# Reading a nanobody interface on a DUF1508 protein

The surface this nanobody covers spans a helix, neighbouring strands and several loops, mixing hydrophobic side chains with histidines and other polar groups. It belongs to a DUF1508 domain-containing protein from Cyanobacteriota.

Target sequence: MRAPAAERYVLRENCTGSYLSLNHQTQSIEGVSSVEAAWNYHSHEGAVNHALLIGQTHGETPDVVKLA

Starting nanobody (VHH): QWQLVESGGGLVQAGGSLRLSCTASGFDILPFIMGWYRQTAGNEREWVAFIDSLGSTKYADSVKGRFTISRDNAKNTVYLQMNSLKPEDTAVYYCAAILNVILSGKPSRPTYWGQGTPVTVSS

Predicted structure:
Amino acid sequence: MRAPAAERYVLRENCTGSYLSLNHQTQSIEGVSSVEAAWNYHSHEGAVNHALLIGQTHGETPDVVKLA
Amino acid sequence: QWQLVESGGGLVQAGGSLRLSCTASGFDILPFIMGWYRQTAGNEREWVAFIDSLGSTKYADSVKGRFTISRDNAKNTVYLQMNSLKPEDTAVYYCAAILNVILSGKPSRPTYWGQGTPVTVSS
């Protein structure tokens, strides 16, 4: 369900504290230092699924962080 | 949980056309490179086409000019329009959602796969 003030989630790598963002030029998810640059997810389920997918190949599942 | 569901496969005569669809649930396809692969018995999966998050496309040489990949992010769906089909196109076609990841200098390509939809092209 789309909320009026949409809830947003970002992913954060535990070991670095970096947020994850899509770099369109490389077509890659990469670490960024600013939460404002992070890729936004609009559902908790989608954020969790994406975090788990990344964790399968990177050895660590990023945190799902809800934005205020 | 997440799902990729392909549809639109079947039996078609050579020279004919089919349109394959792949709809995702449980995740948003937007940040993914979406792709189609195909597989014949006894062989590894062969790449067919990619479409990136900006809509840029790439095709295997064997399908250029005949197949068109497209995406509709609002419907969470990717398509493969297959025209001028040949018996050599007979395969099980798989949808893939591929995420390129580079973290701490380590690249990876975690991928969601569909279960596949069979296509048979008869002469």
């Amino acid at each position: 369900m789309r909320a009026p003030a949409a809830e947003r989630y970002v992913l954060r790598e535990n070991c670095t504290g970096s947020y994850l963002s899509l770099n369109h030029q490389t077509q890659s998810i990469e670490g960024v230092s600013s939460v404002e640059a992070a890729w936004n997810y609009h559902s908790h389920e989608g954020a969790v699924n994406h975090a788990l997918l990344i964790g399968q190949t990177h050895g660590e599942t990023p945190d799902v962080v809800k934005l205020a | 949980q997440w799902q990729l569901v392909e549809s639109g496969g079947g039996l078609v005569q050579a020279g004919g056309s089919l349109r394959l669809s792949c709809t995702a649930s449980g995740f948003d396809i937007l940040p993914f490179i979406m792709g189609w692969y195909r597989q014949t018995a006894g062989n590894e999966r062969e790449w067919v086409a990619f479409i990136d998050s900006l809509g840029s496309t790439k095709y295997a040489d064997s399908v250029k000019g005949r197949f068109t990949i497209s995406r509709d992010n609002a419907k969470n769906t990717v398509y493969l329009q297959m025209n001028s089909l040949k018996p050599e196109d007979t395969a099980v076609y798989y949808c893939a959602a591929i995420l390129n990841v580079i973290l701490s200098g380590k690249p990876s390509r975690p991928t969601y796969w569909g279960q596949g939809t069979p296509v048979t092209v008869s002469s």

Nothing here was measured: all structures and binding effects are computational predictions. Numbering is sequential along each chain, without an antibody scheme. Every change is in the binder, and each mutant is compared with the template, the best design so far.

## CDR3 at the target's loops and helix

Binder S104 only grazes target E13 and T16. What does S104F do?

Result: It underperforms in silico and is dropped. The ring lies against target E13, C15 and T16, but a nonpolar group is probably a poor neighbour for the glutamate.

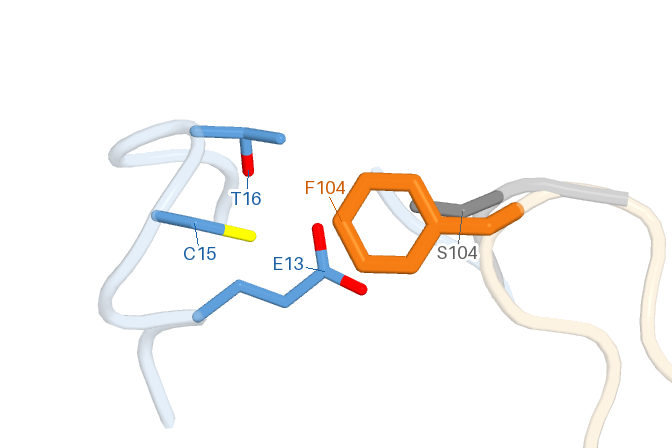
S104F beside target E13, C15 and T16, with the old side chain gray, the new one orange and target residues blue. In every panel, a dashed line is a polar contact in that particular model; the text follows the consensus of the predictions, so the two can differ.

Binder K106 rests against target H58, and binder P110 against target L53 and T57. How does K106R/P110S fare?

Result: The pair is predicted to be strongly advantageous and becomes the template. R106 hydrogen-bonds to the backbone and side chain of H58, and S110 to T57, while binder S108 and Y112 each lose a hydrogen bond. Better polar pairing along the helix may explain the gain, though neither change can be credited alone.

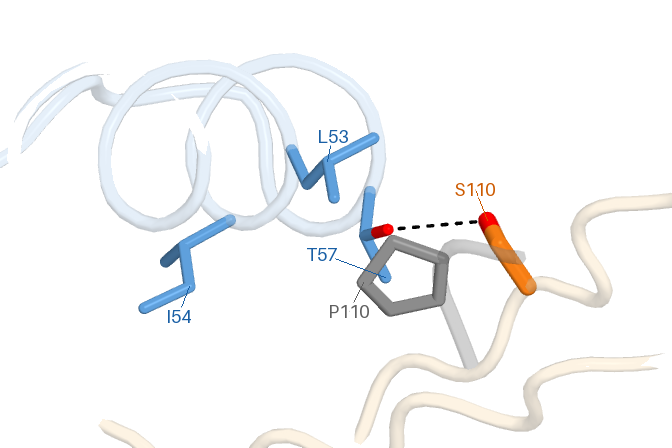
P110S with target L53, I54 and T57.

## Around target Q27 and H58

Binder I33, in CDR1, now touches target Q27. Does the isomeric change I33L matter?

Result: It is predicted to be damaging. Leucine hardly reaches Q27, and binder Y112 loses a hydrogen bond to the backbone of target L53. Isoleucine's branching seems to fit better.

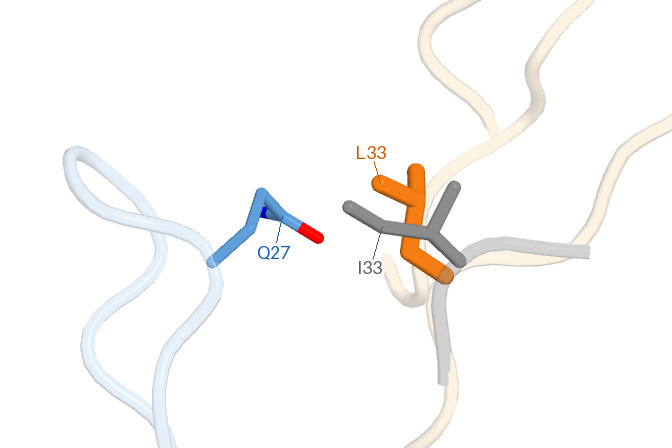
I33L next to target Q27.

Binder S108 contacts target T57 and H58, hydrogen-bonding to the latter. What follows from S108E?

Result: The mutant underperforms in silico. Glutamate still touches both residues but forfeits the hydrogen bond, and binder R106 no longer nestles against H58. A short hydroxyl side chain probably suits this spot better.

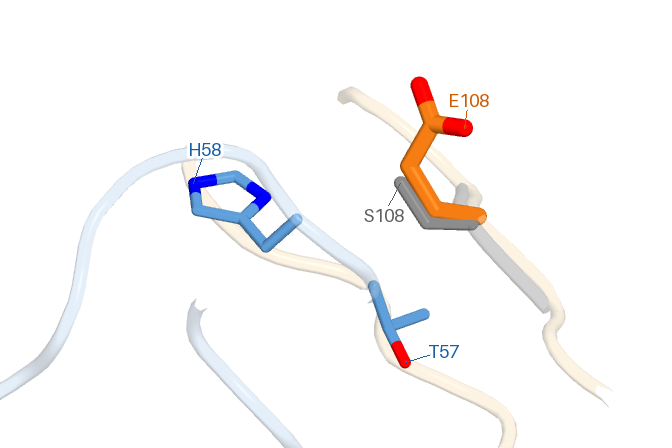
S108E with target T57 and H58.

In CDR2, binder S53 hydrogen-bonds to target H24 and Q27, also engaging Q27 through its backbone. How does S53R compare?

Result: It is predicted to be severely damaging. Arginine reaches target L22 and still bonds to H24, but the bonds to Q27 vanish, perhaps because a long side chain prevents close approach.

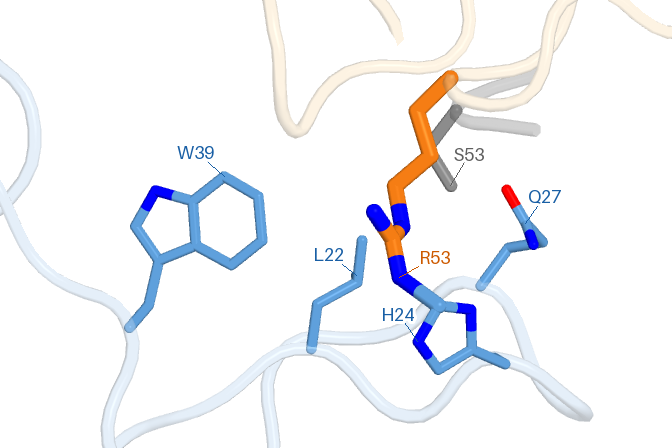
S53R among target L22, H24, Q27 and W39.

## The helix face

Binder F27 has no consistent target contact, while binder L103 lies among target E13, L20, E30 and H58. What comes of F27Y/L103Y?

Result: This mutant underperforms by a wide margin in silico. Y27 meets target H50, and Y103 exchanges E30 for target I54. The larger ring may sit awkwardly at 103, but either change could be responsible.

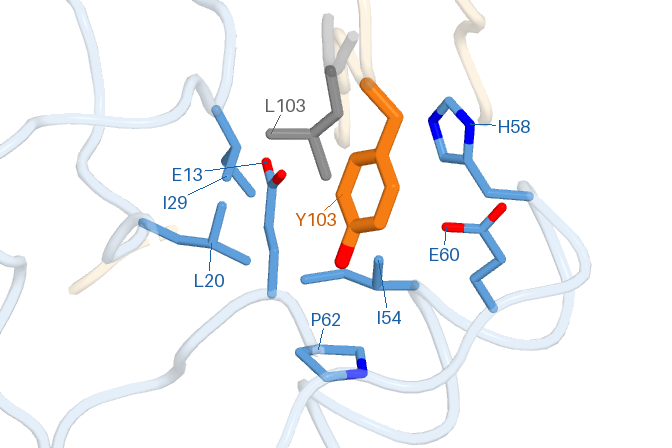
L103Y with target residues including E13, L20, I54 and H58.

Binder F32 leans on target H50 and L53. What is the effect of F32V?

Result: The change is predicted to be highly damaging. Valine retains only L53, and binder S110 and Y112 lose hydrogen bonds to the helix. The ring's reach probably helps seat the binder.

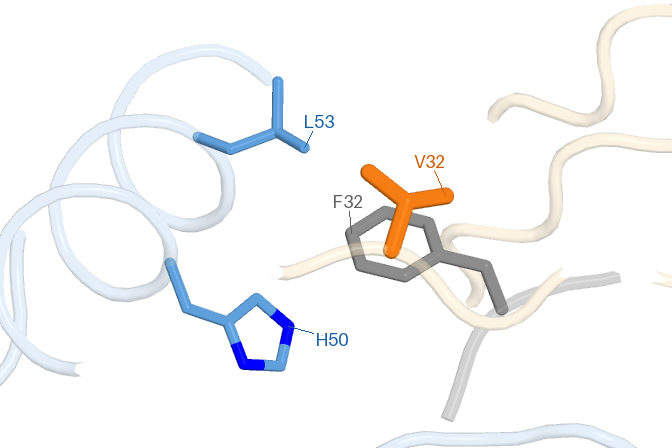
F32V facing target H50 and L53.

Binder L99 sits against target L53 and I54. How does L99W perform?

Result: In silico, it underperforms heavily. Tryptophan touches target I29 and L53 but leaves I54, while binder I102 loses target E30 and binder Y112 its bond to the L53 backbone. The bulky ring likely displaces its neighbours.

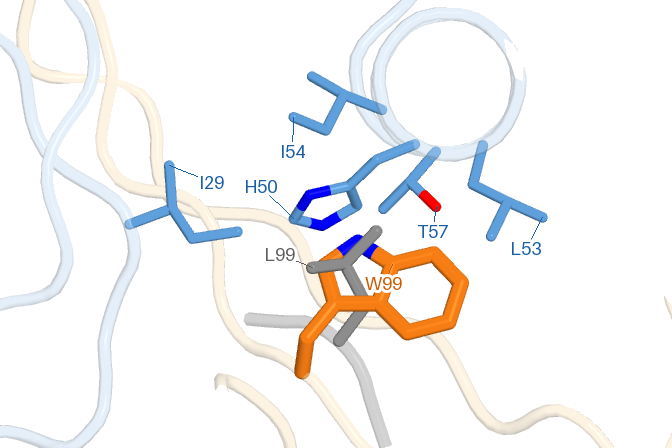
L99W amid target I29, H50, L53, I54 and T57.

## The strands and adjoining loops

In the current template, binder S104 hydrogen-bonds to target E13. What happens with S104R?

Result: It outperforms the template in silico and is carried forward. Arginine forms salt bridges with target E13 and E60 and contacts C15 and T16. Phenylalanine also reached C15 and T16, so complementary charge is the likelier source of the gain.

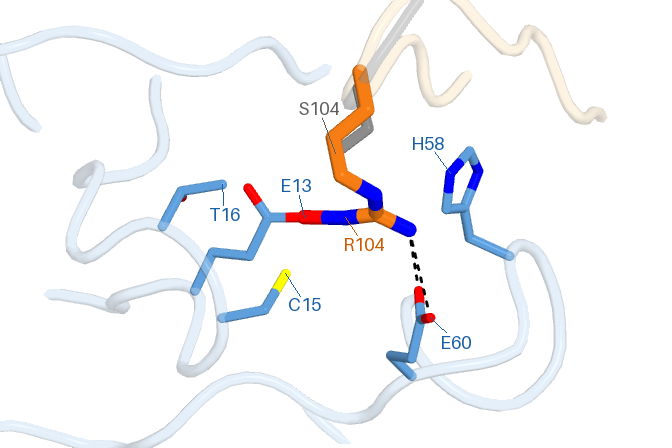
S104R with target E13, C15, T16, H58 and E60.

Binder D52 touches target Q27. Does removing its charge with D52N make a difference?

Result: The change is predicted to be tolerated, without benefit, so the template stands. Asparagine keeps the contact, which apparently needs no charge.

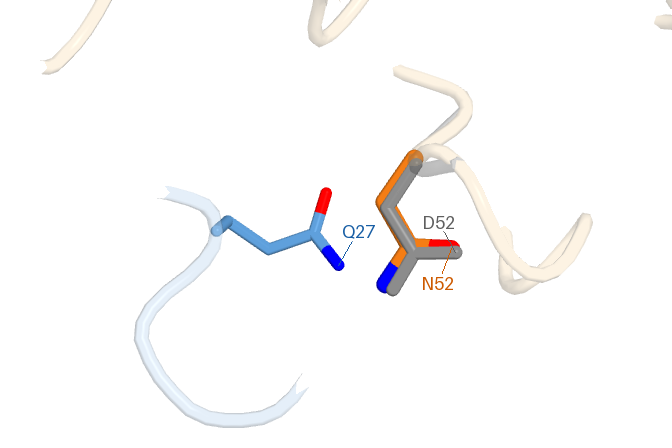
D52N beside target Q27.

Binder P31 contacts target W39 and H50. Binder L103 touches target E13, L20, E30 and H58, with a backbone hydrogen bond to H58. What does P31E/L103T do?

Result: Together they are predicted to be very damaging. E31 keeps both neighbours and hydrogen-bonds to H50; T103 hydrogen-bonds to E13 and H58 but loses L20. Burying a charge beside W39 or surrendering hydrophobic contact could be costly, and this mutant cannot separate the two.

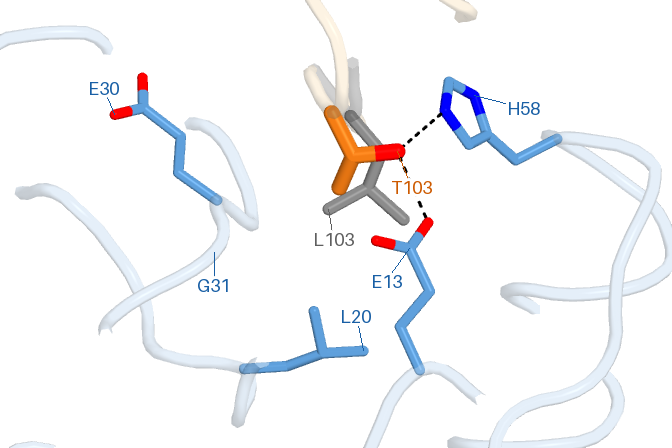
L103T with target E13, L20, E30, G31 and H58.

Binder I33 and D52 both adjoin target Q27. How does I33L/D52N fare?

Result: It underperforms in silico. N52 holds its contact, L33 nearly loses it, and hydrogen bonds around target H58 rearrange. The earlier single changes point to I33L as the probable cause.

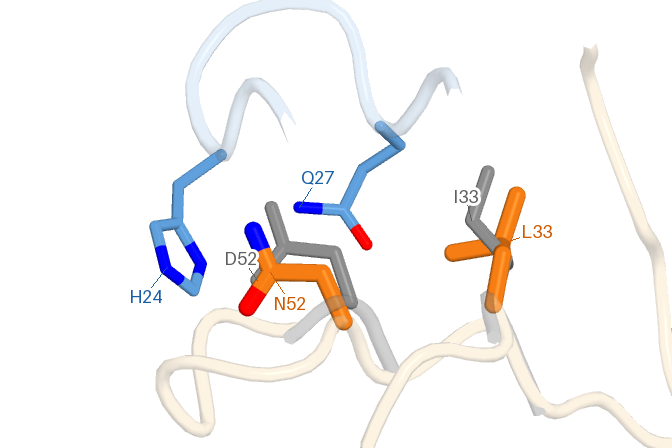
I33L/D52N near target H24 and Q27.

Binder S53 bonds to target H24 and Q27, and binder V101 fits against target I54, T57 and H58. What about S53Y/V101T?

Result: The pair underperforms sharply in silico. Y53 covers target L22, H24 and Q27 and bonds to the H24 backbone, but the Q27 hydrogen bonds disappear, as with arginine. T101 trades its helix packing for target I29 and a hydrogen bond to H58. Either loss might explain the outcome.

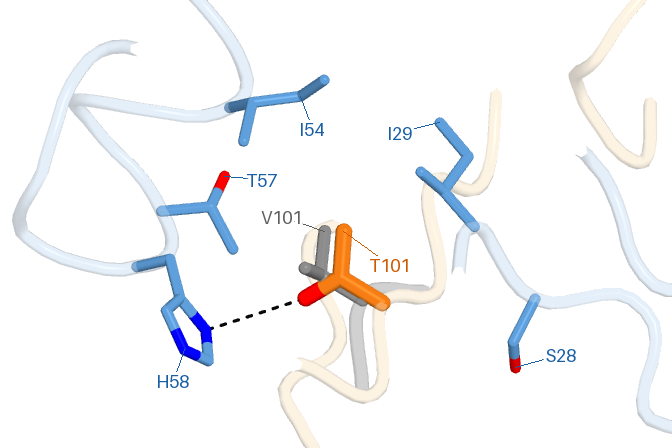
V101T among target S28, I29, I54, T57 and H58.

## The aromatic patch and the length of the helix

Binder P31 lies against target W39 and H50. What does P31L bring?

Result: It is predicted to be advantageous and joins the template. Leucine keeps both contacts and adds target Y41, probably filling this aromatic patch more completely.

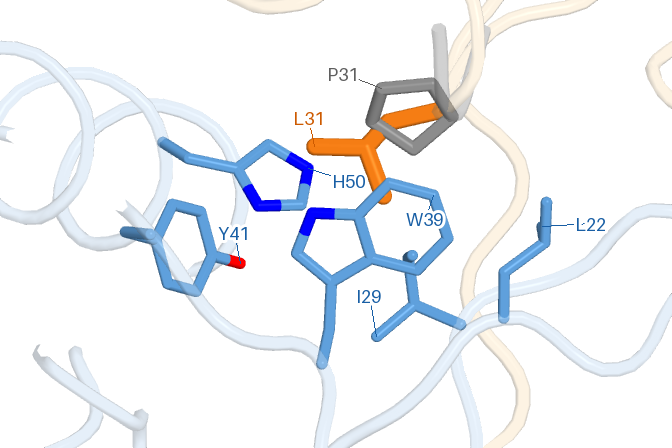
P31L with target L22, I29, W39, Y41 and H50.

Binder S110 touches and hydrogen-bonds to target T57. How does S110M compare?

Result: It runs level with the template in silico and is not adopted. Methionine loses the bond but lies along target Q56 and T57, while binder F27 and Y112 gain interactions with target L53. These may offset the loss.

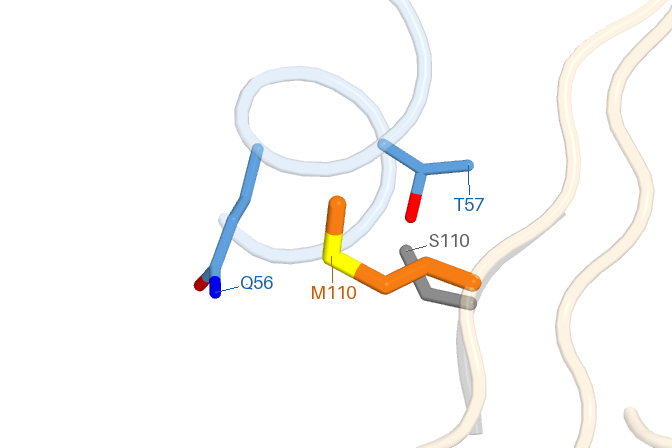
S110M alongside target Q56 and T57.

Binder L99 contacts target L53 and I54, and binder V101 contacts target I54, T57 and H58. What follows from L99P/V101M?

Result: The combination is predicted to be severely damaging. The binder cannot be placed reliably on the target, so no contacts explain the outcome. Proline could distort CDR3, or methionine could crowd the helix.

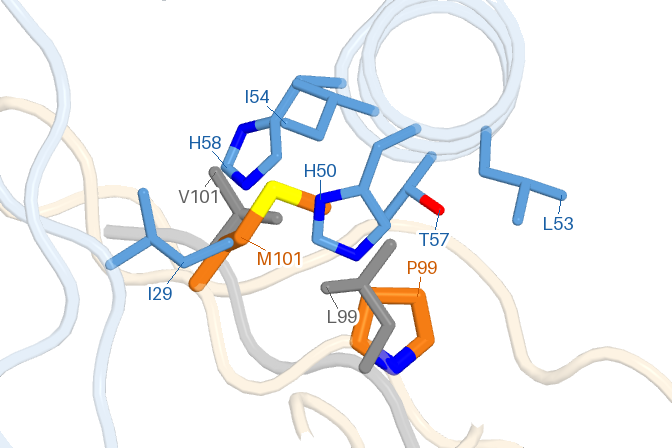
L99P/V101M with target I29, H50, L53, I54, T57 and H58.

The backbone of binder G26 hydrogen-bonds to target N49. What does adding a side chain with G26Y do?

Result: Tyrosine is predicted to be tolerated but no better, and glycine stays. The bond survives and the ring meets target E45, a contact that seems to add little.

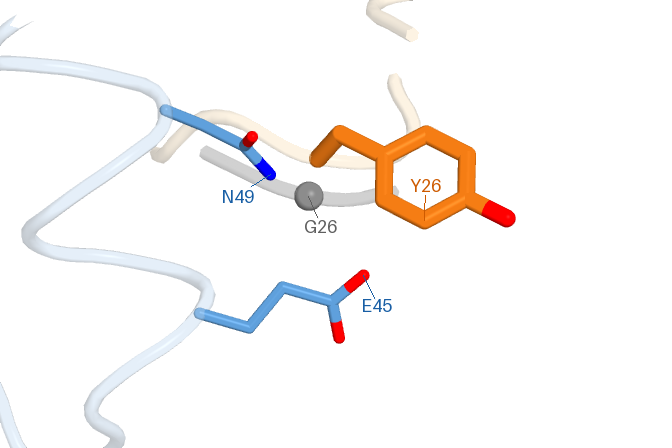
G26Y by target E45 and N49.

## CDR2 and CDR3 against the strands

Binder D52 still rests on target Q27. How does D52N behave in the template carrying L31?

Result: Again it matches the template in silico and is not retained. The Q27 contact persists, suggesting that acid and amide serve equally well.

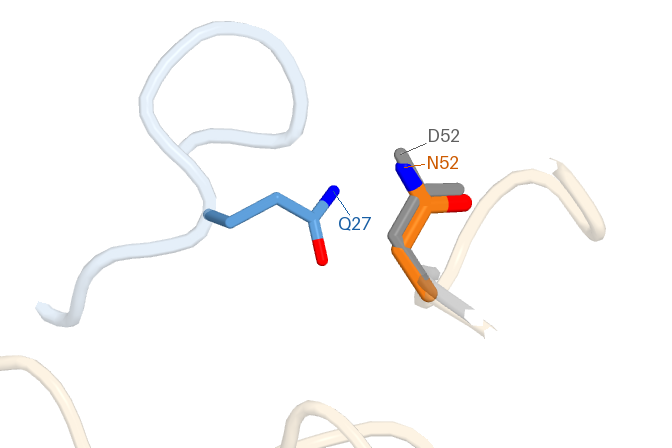
D52N at target Q27.

Binder L103 touches target E13, L20, E30 and H58, and its backbone bonds to H58. What does L103T do alone?

Result: It is predicted to be tolerated, with no gain, so leucine remains. Threonine loses L20 but keeps E13 and E30, and hydrogen bonds to E13 and H58 may compensate. This implicates P31E in the earlier P31E/L103T outcome, although the templates differ.

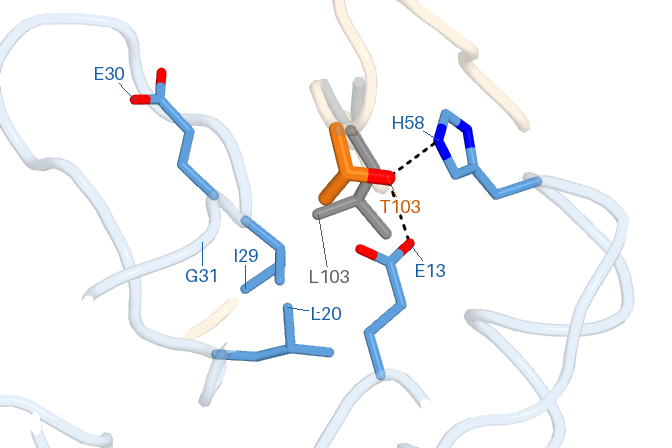
L103T among target E13, L20, I29, E30, G31 and H58.

## The whole interface

The best design carries P31L/S104R/K106R/P110S. It far outperforms the starting nanobody in silico, and its interface is predicted with confidence.

Final sequence: QWQLVESGGGLVQAGGSLRLSCTASGFDILLFIMGWYRQTAGNEREWVAFIDSLGSTKYADSVKGRFTISRDNAKNTVYLQMNSLKPEDTAVYYCAAILNVILRGRPSRSTYWGQGTPVTVSS

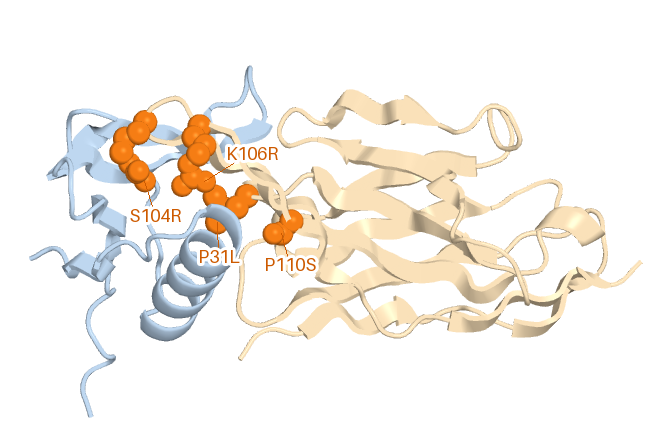
The final complex, with the target pale blue, the binder pale orange and side chains that differ from the start as orange spheres.

The predictions favor a closely fitted hydrophobic centre: binder F32, L99 and V101 against the target helix, and leucine at 31 against target W39, Y41 and H50. Beside it, binder N100 and I102 pair through their backbones with target I29, though neither was varied. At target Q27, the preference is for isoleucine at binder position 33 and a small, hydrogen-bonding serine at 53.

Further along CDR3, the predictions favor arginine at 104, facing target E13 and E60, and serine at 108, bonding to target H58. Binder R106 and S110 are favored as a pair, although methionine serves about as well at 110. Binder positions 26, 52 and 103 also allow some latitude, accepting tyrosine, asparagine and threonine respectively.

The changes predicted to be worth avoiding are shrinking binder F32, putting leucine at 33, adding bulk at 53 or 99, placing phenylalanine at 104, and introducing glutamate at 108 or, probably, at 31.